# Designing a minibinder against holo-[acyl-carrier-protein] synthase

The starting design was a helical minibinder of 94 residues that rested against holo-[acyl-carrier-protein] synthase from Eubacteriales, mainly through its first two helices and the region where helix 5 begins. All structures and binding outcomes here were predicted by computation, and none was measured.

Target sequence: MILGTGIDIIEIQRISRVVNRRKNFMIRFFTSGEREYFYNNGKKRIESIAGYYAAKEAIAKSMGTGFSGFGWQEIEIKKLEKGQPQVFLWGKAKEEARKREIDHILLSISHCKEYAVAQAIAIGEKK

Starting design: GVDELISYLAELAIKDINKFKKVFSDRFLILDEKDFKKFLKTIKKKYKEYGKKDEKKFKKILKKIKELLKKLKKESDEDDAKLIDKFLKILDEN

Computed backbone of the complex, before any changes:
Amino acid sequence: MILGTGIDIIEIQRISRVVNRRKNFMIRFFTSGEREYFYNNGKKRIESIAGYYAAKEAIAKSMGTGFSGFGWQEIEIKKLEKGQPQVFLWGKAKEEARKREIDHILLSISHCKEYAVAQAIAIGEKK
Amino acid sequence: GVDELISYLAELAIKDINKFKKVFSDRFLILDEKDFKKFLKTIKKKYKEYGKKDEKKFKKILKKIKELLKKLKKESDEDDAKLIDKFLKILDEN
């Protein structure tokens, strides 16, 4: 059953400016695995960063925590070669998911020239 | 988006300053100068919307935000501190 939904949208140019001007942004907001993925993504690097940022916001919203509750590196997104991105939760984020009886989170990410958008759906059984 | 974050931060600054400090500290790197100006305007707007009239309490909220910015600056490298200095300058103008 759907336990929650979240959506977020962000300007790609905002992310470009932040990444270029604030060296701690990438380390604060993304795991080492995510940063490695972005580095290897070539010409789509900034769009992917914007999509993952929007995704983490959407995931937090889908869990009912909104803009608070746990650290950004406690949400990890892994891109499969084919299929939807997969969501992994660690630390406090994993504990919040367990308390809320969330089994998994479905995630979709899209972008155009100017914006990235992500939607997250928390799936589980409420006892 | 960022407009939604600004609205939430403004609400927290009025209603739950400790939670405001945590959320702001975690997310301020995504904000630019225009966002911070909008944030301060939104606090004032929401303060009135909540039926609050006490000018001393409103100025106390702004003082607590200033204290947080100074603390964050001390904990920040040069690039983040530069951003915080811009926020401090905007805050002093209000």

On binder helix 2, L29 lay against target R22, N24, F25 and R28, I30 against target R14, F25 and Y53, and R27 against target E57, F67 and W72. Binder E4, L5, Y8 and V23 also gathered around target F67. Binder D32 and D35 formed salt bridges with target R14, while binder D77 and D80 hydrogen-bonded to target N24.

## Design 1: I30D

I30D was predicted to bind far more loosely than the starting design, which remained the running best. Binder I30, in helix 2, had nestled against target R14, F25 and Y53 and made a backbone hydrogen bond to R14. With aspartate there, the binder could not be placed reliably, so no new contacts could be read. A likely reason was that a short, charged side chain is costly to strip of water and covers aromatic rings poorly.

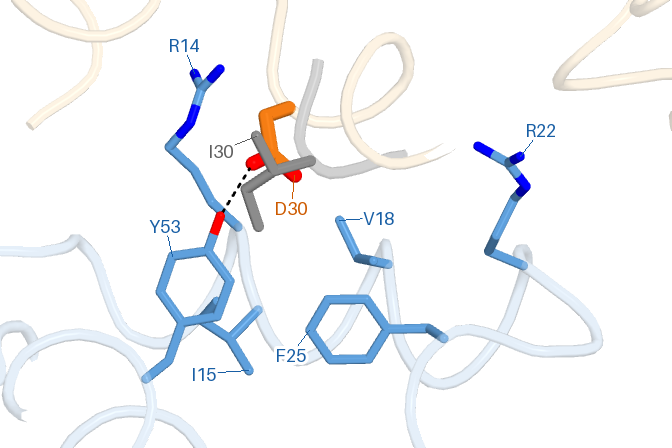
Close-up of I30D, with the old side chain in gray, the new one in orange and target residues, including R14, F25 and Y53, in blue. Here and below, any dashes link polar atoms that lie close in one sampled model; the discussion ignores those that don't recur across predictions.

## Design 2: R27E

In the presence of R27E, modelled binding appeared about the same, and the substitution was not kept. Binder R27 had formed a salt bridge with target E57, hydrogen-bonded to the backbone of target F67 and leaned on F67 and W72. Glutamate still touched target W72 and found a hydrogen bond to Y53, but put its negative charge near E57.

Binder E4, L5 and Y8 also left target F67, while binder I30 reached target V18. Tolerance of a charge reversal suggested that the arginine's contacts were dispensable or readily offset.

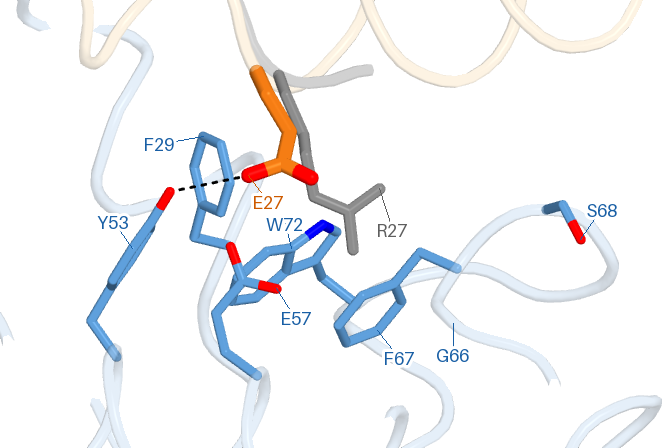
Close-up of R27E with target Y53, E57, F67 and W72.

## Design 3: E4L+D26I

E4L+D26I brought a large decline in predicted binding. In helix 1, binder E4 had made a salt bridge with target K61 and touched F67, though it sat near the like charge of target D8. Leucine kept only a nonpolar contact with K61. In helix 2, binder D26 had grazed target F29 and W72, and isoleucine merely brushed F29.

Binder R27 gained contact with target F29 but lost its hydrogen bond to the F67 backbone. Binder L29 lost its backbone bond to target R22, and binder V23 left target S68. The lost polar contacts may have mattered, but neither substitution could be blamed separately.

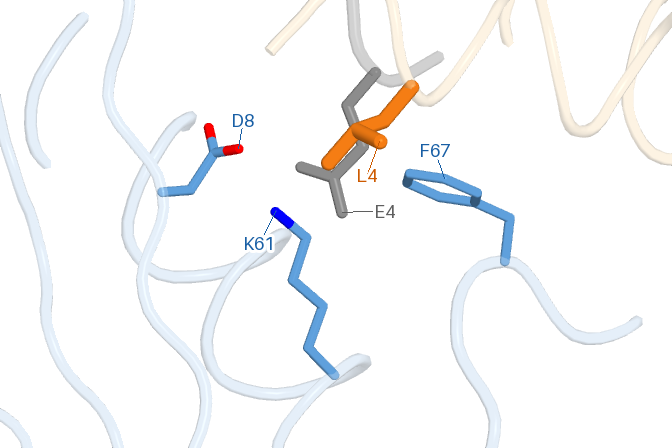
Close-up of E4L with target D8, K61 and F67.

## Design 4: D79S+L83V

D79S+L83V left the binder about as sticky as the running best in the prediction, and neither was kept. Both positions lay in helix 5. Binder D79 had only skimmed target R21 and K23, whereas serine hydrogen-bonded to the K23 backbone. Valine rested on target R22 as binder L83 had, and binder D80 settled against target N24. This edge of the interface seemed to accept smaller side chains without net benefit.

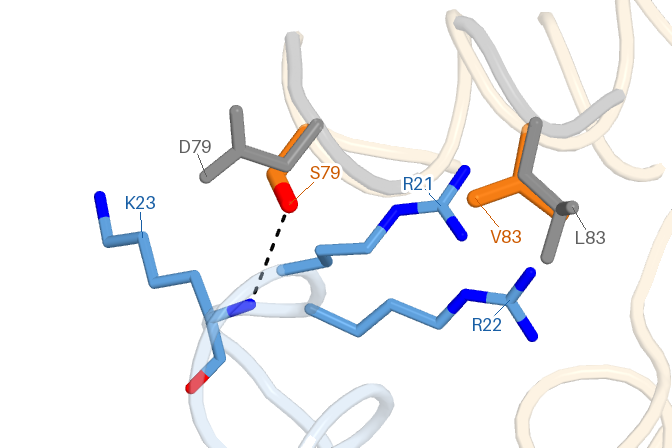
Close-up of D79S+L83V with target R21, R22 and K23.

## Design 5: L31A

Carrying L31A, the binder was expected to attach far less firmly. Binder L31, in the loop after helix 2, had made a backbone hydrogen bond to target R22. Alanine lost it and made only glancing contact with target R14 and R21. Next door, binder I30 lost its backbone bond to target R14, although it gained contact with V18. Since alanine offers the same backbone groups, the leucine side chain probably served to hold the loop in a shape suited to these bonds.

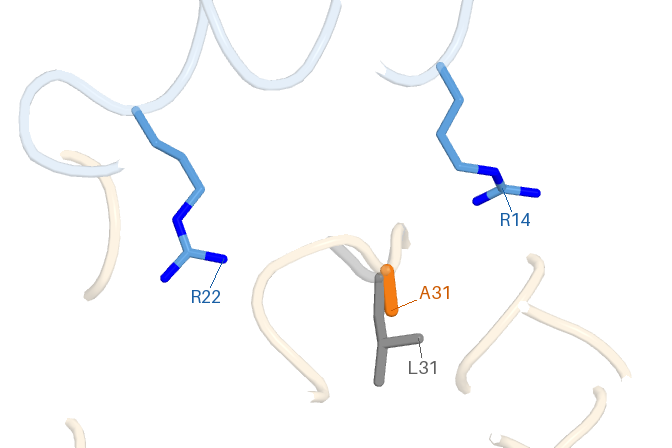
Close-up of L31A with target R14 and R22.

## Design 6: R27N+I30D

With R27N+I30D, predicted binding deteriorated sharply relative to the running best. Binder R27 had engaged target E57, F67 and W72, and binder I30 had covered target R14, F25 and Y53. No dependable arrangement of the complex emerged once both were replaced. I30D alone had done the same in design 1, so the aspartate was enough to account for the result, and little could be learned about the asparagine.

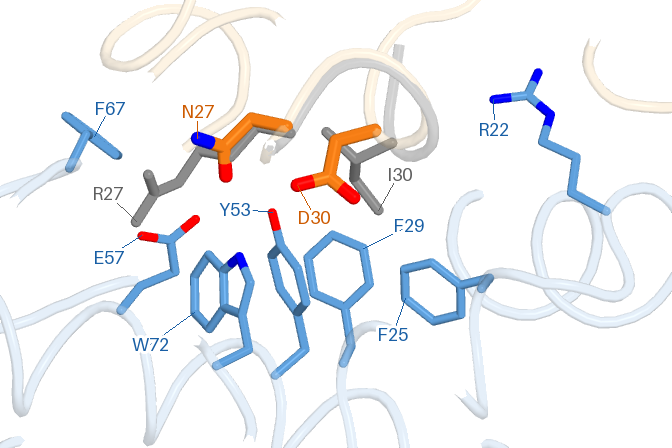
Close-up of R27N+I30D, laid onto the earlier design's pose, with target F25, Y53, E57, F67 and W72.

## Design 7: V2E

V2E was computed to bind more loosely than the running best. Binder V2, at the start of helix 1, had rested against target R14. Glutamate kept that contact, added a salt bridge to R14 and touched target I10. Elsewhere, binder I30 reached target V18, and binder K22 came near the like charge of target K92. That repulsion may have contributed, but the mostly favorable-looking contacts did not clearly explain the decline.

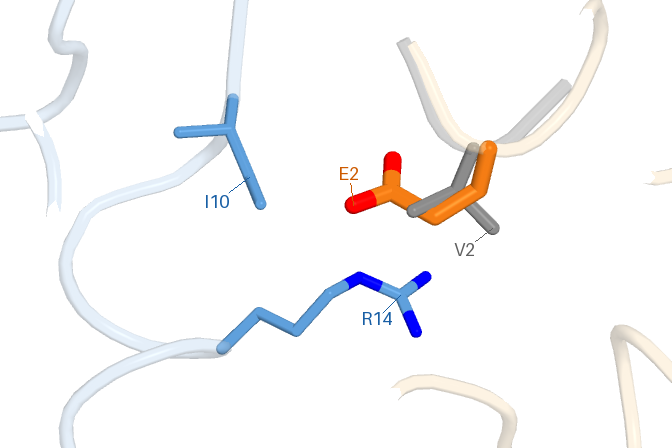
Close-up of V2E with target I10 and R14.

## Design 8: D26W+L31D

In the presence of D26W+L31D, modelled binding appeared greatly diminished. Binder D26 had sat at the fringe of target F29 and W72, and the backbone of binder L31 had bonded to target R22. The variant's position on the target was too uncertain to assign contacts. Given design 5, losing the loop leucine was a plausible cause, though the bulky tryptophan could also have interfered.

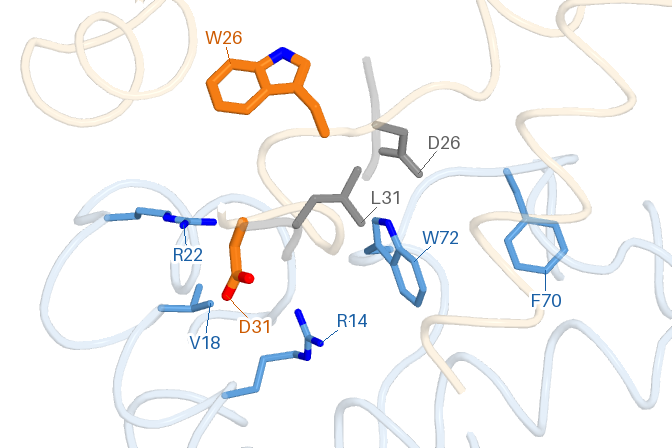
Close-up of D26W+L31D, laid onto the earlier design's pose, with target R14, V18, R22, F70 and W72.

## Design 9: K34G

K34G produced no appreciable change in predicted binding and was not carried forward. Neither lysine nor glycine at this position in binder helix 3 kept up any contact with the target. Glycine tends to destabilize helices, but no such cost showed in the outcome.

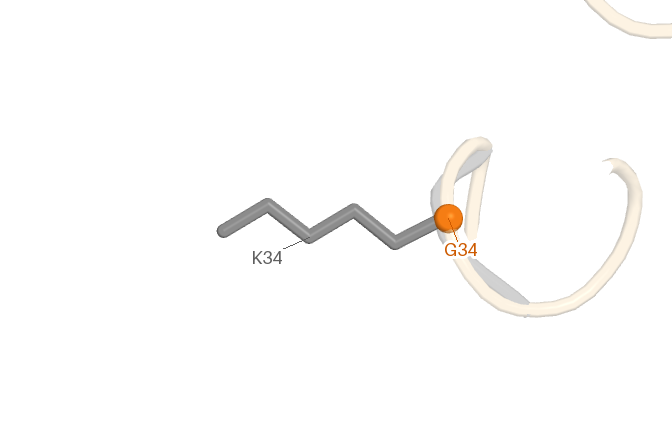
Close-up of K34G, with no target residue near enough to be drawn.

## Design 10: Y8H+L83Q

Y8H+L83Q rendered the modelled binder neither clearly more nor less sticky, so the starting design remained the running best. In helix 1, histidine lay against target F67 as binder Y8 had. In helix 5, glutamine preserved the contact of binder L83 with target R22 and added a hydrogen bond to it. Together with design 4, this suggested that binder position 83 could meet the arginine with either a polar or a nonpolar side chain.

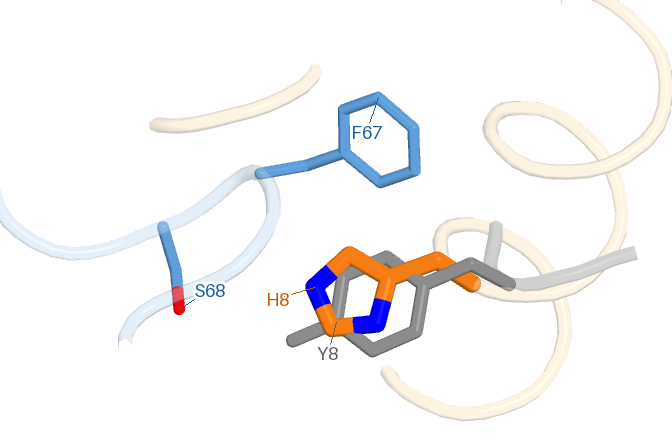
Close-up of Y8H with target F67 and S68.

## Design 11: G1S+L68F

Carrying G1S+L68F, the binder was predicted to attach more firmly, and it became the running best. Serine at the binder's N-terminus kept the backbone hydrogen bond that glycine had made to target D8. Binder position 68, in helix 4, had no lasting target contact as either leucine or phenylalanine.

The contact changes lay elsewhere: binder D79 gained a salt bridge with target K23, and binder V23 left target S68. An indirect adjustment of the binder's fold or seating was possible, but neither substitution could be credited alone.

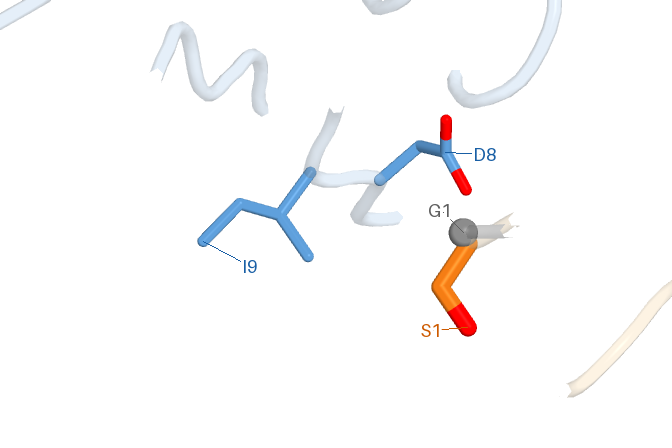
Close-up of G1S with target D8 and I9.

## Design 12: S1G+D79E

With S1G+D79E, predicted binding deteriorated relative to the new running best. The restored glycine still bonded through its backbone to target D8. In helix 5, the longer glutamate lay along target R22 and K23 but lacked the salt bridge that binder D79 had made with K23.

Binder V23 gained contact with target F67 and S68, and binder S25 made a backbone hydrogen bond to target R28. These gains apparently did not offset losing the salt bridge, the serine or both, and binder S1 and D79 stayed.

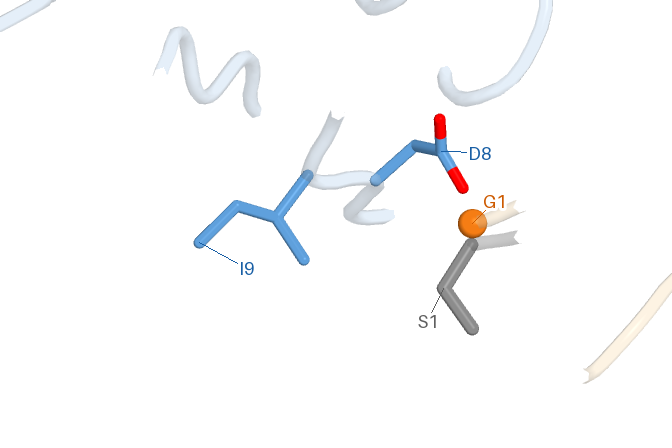
Close-up of S1G with target D8 and I9.

## Design 13: R27N

R27N was predicted to bind more tightly and joined G1S+L68F in the running best. Binder R27 had paired with target E57, bonded to the F67 backbone and lain against F67 and W72. Asparagine exchanged all of this for a hydrogen bond to target W72.

A compact, neutral side chain may have been cheaper to desolvate and hold still than arginine, while avoiding the repulsion from target E57 that glutamate met in design 2. The result also supported I30D as the source of the loss in design 6.

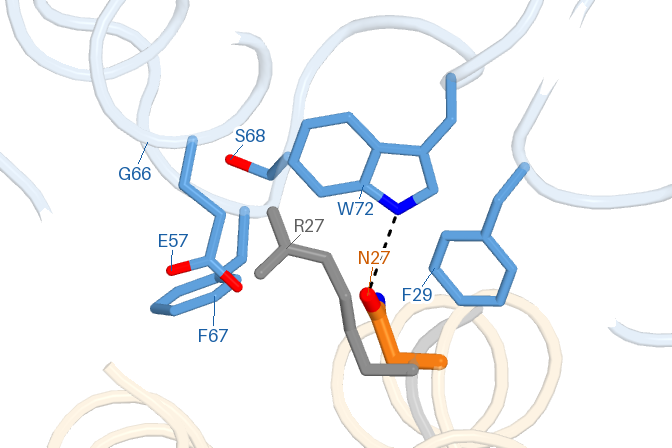
Close-up of R27N with target E57, F67 and W72.

## Design 14: Y8D+D32E

In the presence of Y8D+D32E, modelled binding appeared enhanced, and both substitutions entered the running best. Binder D32, in the loop after helix 2, had by this stage been in only faint contact with target R14, R17 and R22. Glutamate, one methylene longer, formed salt bridges with R14 and R17.

Aspartate at binder position 8 gave up the tyrosine's contact with target F67, and binder E4 and L5 left that ring too. Binder K34 came near the like charges of target R14 and R17. Better reach to the arginines was an appealing explanation for the gain, but the substitutions were not tested apart.

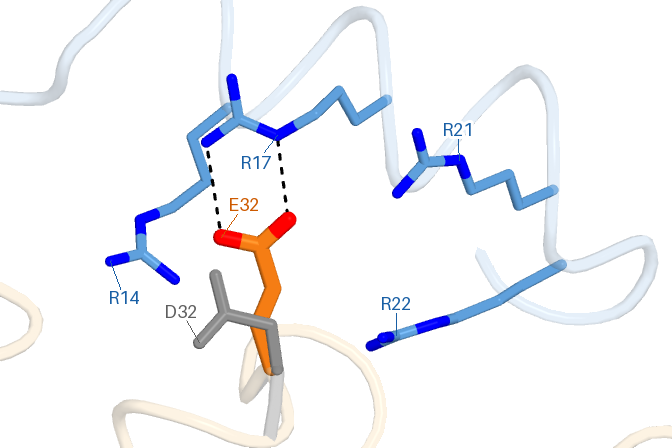
Close-up of D32E with target R14, R17, R21 and R22.

## Design 15: L29T+D80T

L29T+D80T led to a steep decline in predicted binding. In helix 2, binder L29 had fitted against target N24, F25 and R28. Threonine kept the backbone hydrogen bond to target R22 and the contact with R28, but no longer reached N24 or F25.

In helix 5, binder D80 had touched and hydrogen-bonded to target N24 and formed a salt bridge with R28, none of which threonine maintained. The same target patch thus lost both nonpolar cover and a charge partner, and either loss could have driven the result.

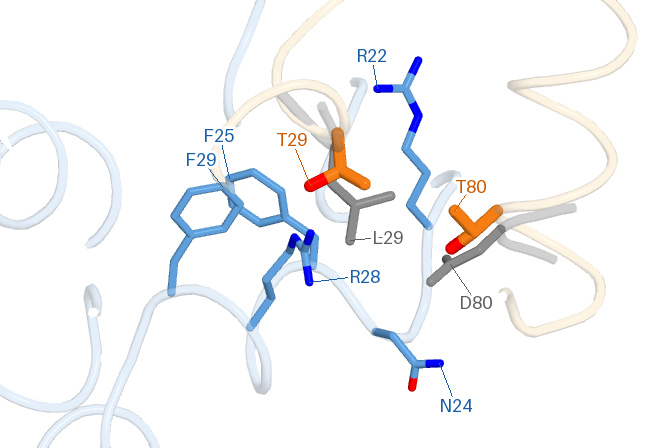
Close-up of L29T+D80T with target R22, N24, F25 and R28.

## Design 16: E55K

E55K left the binder's computed stickiness about where it was, and the running best stood. This position in binder helix 4 made no persistent target contact with either charge, which probably explained why the reversal was tolerated.

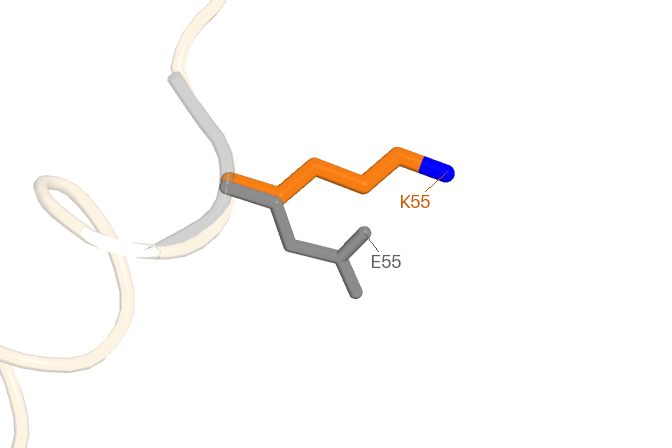
Close-up of E55K, with no target residue near enough to be drawn.

## Design 17: L29K+D80Q

Carrying L29K+D80Q, the binder was expected to attach far less firmly. Lysine kept the backbone bond of binder L29 to target R22, but lay against target R28 and F29, leaving N24 and F25. Glutamine lost the hold that binder D80 had on target N24 and R28. A new hydrogen bond from binder D79 to the target K23 backbone did not appear to compensate.

As in design 15, the patch seemed to prefer leucine and aspartate, although their separate contributions remained unknown.

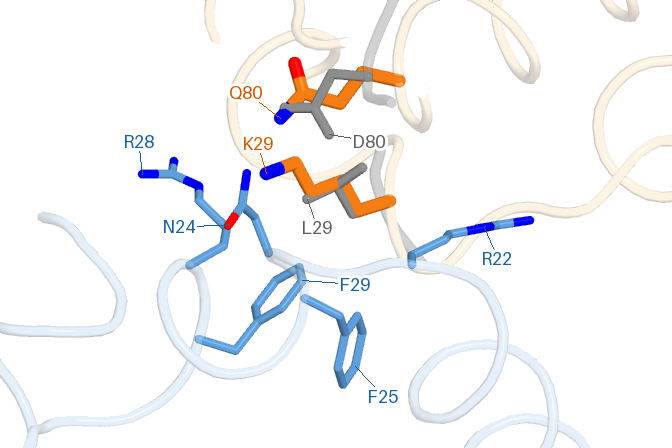
Close-up of L29K+D80Q with target N24, F25, R28 and F29.

## The final design

The best design overall was design 14, which carried G1S+Y8D+R27N+D32E+L68F. It was predicted to bind far better than the starting design, and its interface was modelled with confidence.

Final sequence: SVDELISDLAELAIKDINKFKKVFSDNFLILEEKDFKKFLKTIKKKYKEYGKKDEKKFKKILKKIKEFLKKLKKESDEDDAKLIDKFLKILDEN

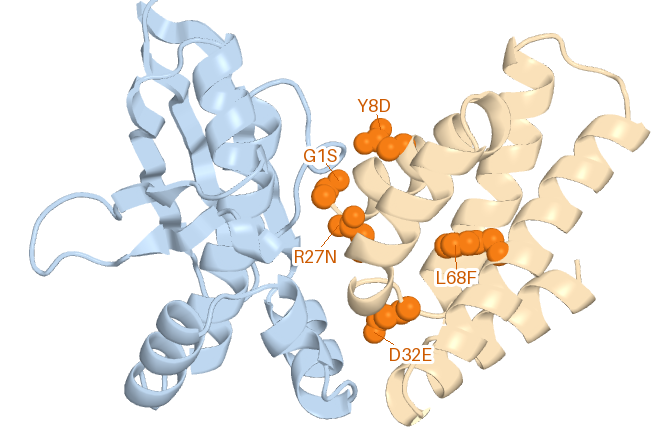
The whole final complex, with the target in pale blue, the binder in pale orange and the side chains that differ from the start as orange spheres.

## What this target wants from a binder

The predictions favored a hydrophobic stretch at binder positions 29 to 31. L29 and I30 covered target F25 and its surroundings, L31 probably shaped the loop, and the stretch's backbone bonded to target R14 and R22. Around it they favored acidic side chains facing the target's basic residues: binder E32 with target R14 and R17, binder D35 with target R14, and binder D80 with target R28. The best design also kept binder D79 beside target K23 and binder E4 paired with target K61.

At binder position 27, the predictions preferred a neutral asparagine bonded to target W72 over arginine. Binder S1, D8 and F68 belonged to favorable pairs without being tested individually. Contact with target F67 appeared dispensable, and binder positions 34, 55 and 83 tolerated the substitutions tried.

The predictions argued against aspartate at binder position 30, shrinking L31, replacing L29 and D80 together, and the pairs E4L+D26I, D26W+L31D and S1G+D79E. They also disfavored glutamate at binder position 2 despite its new salt bridge, so added negative charge near the target's arginines was not enough by itself.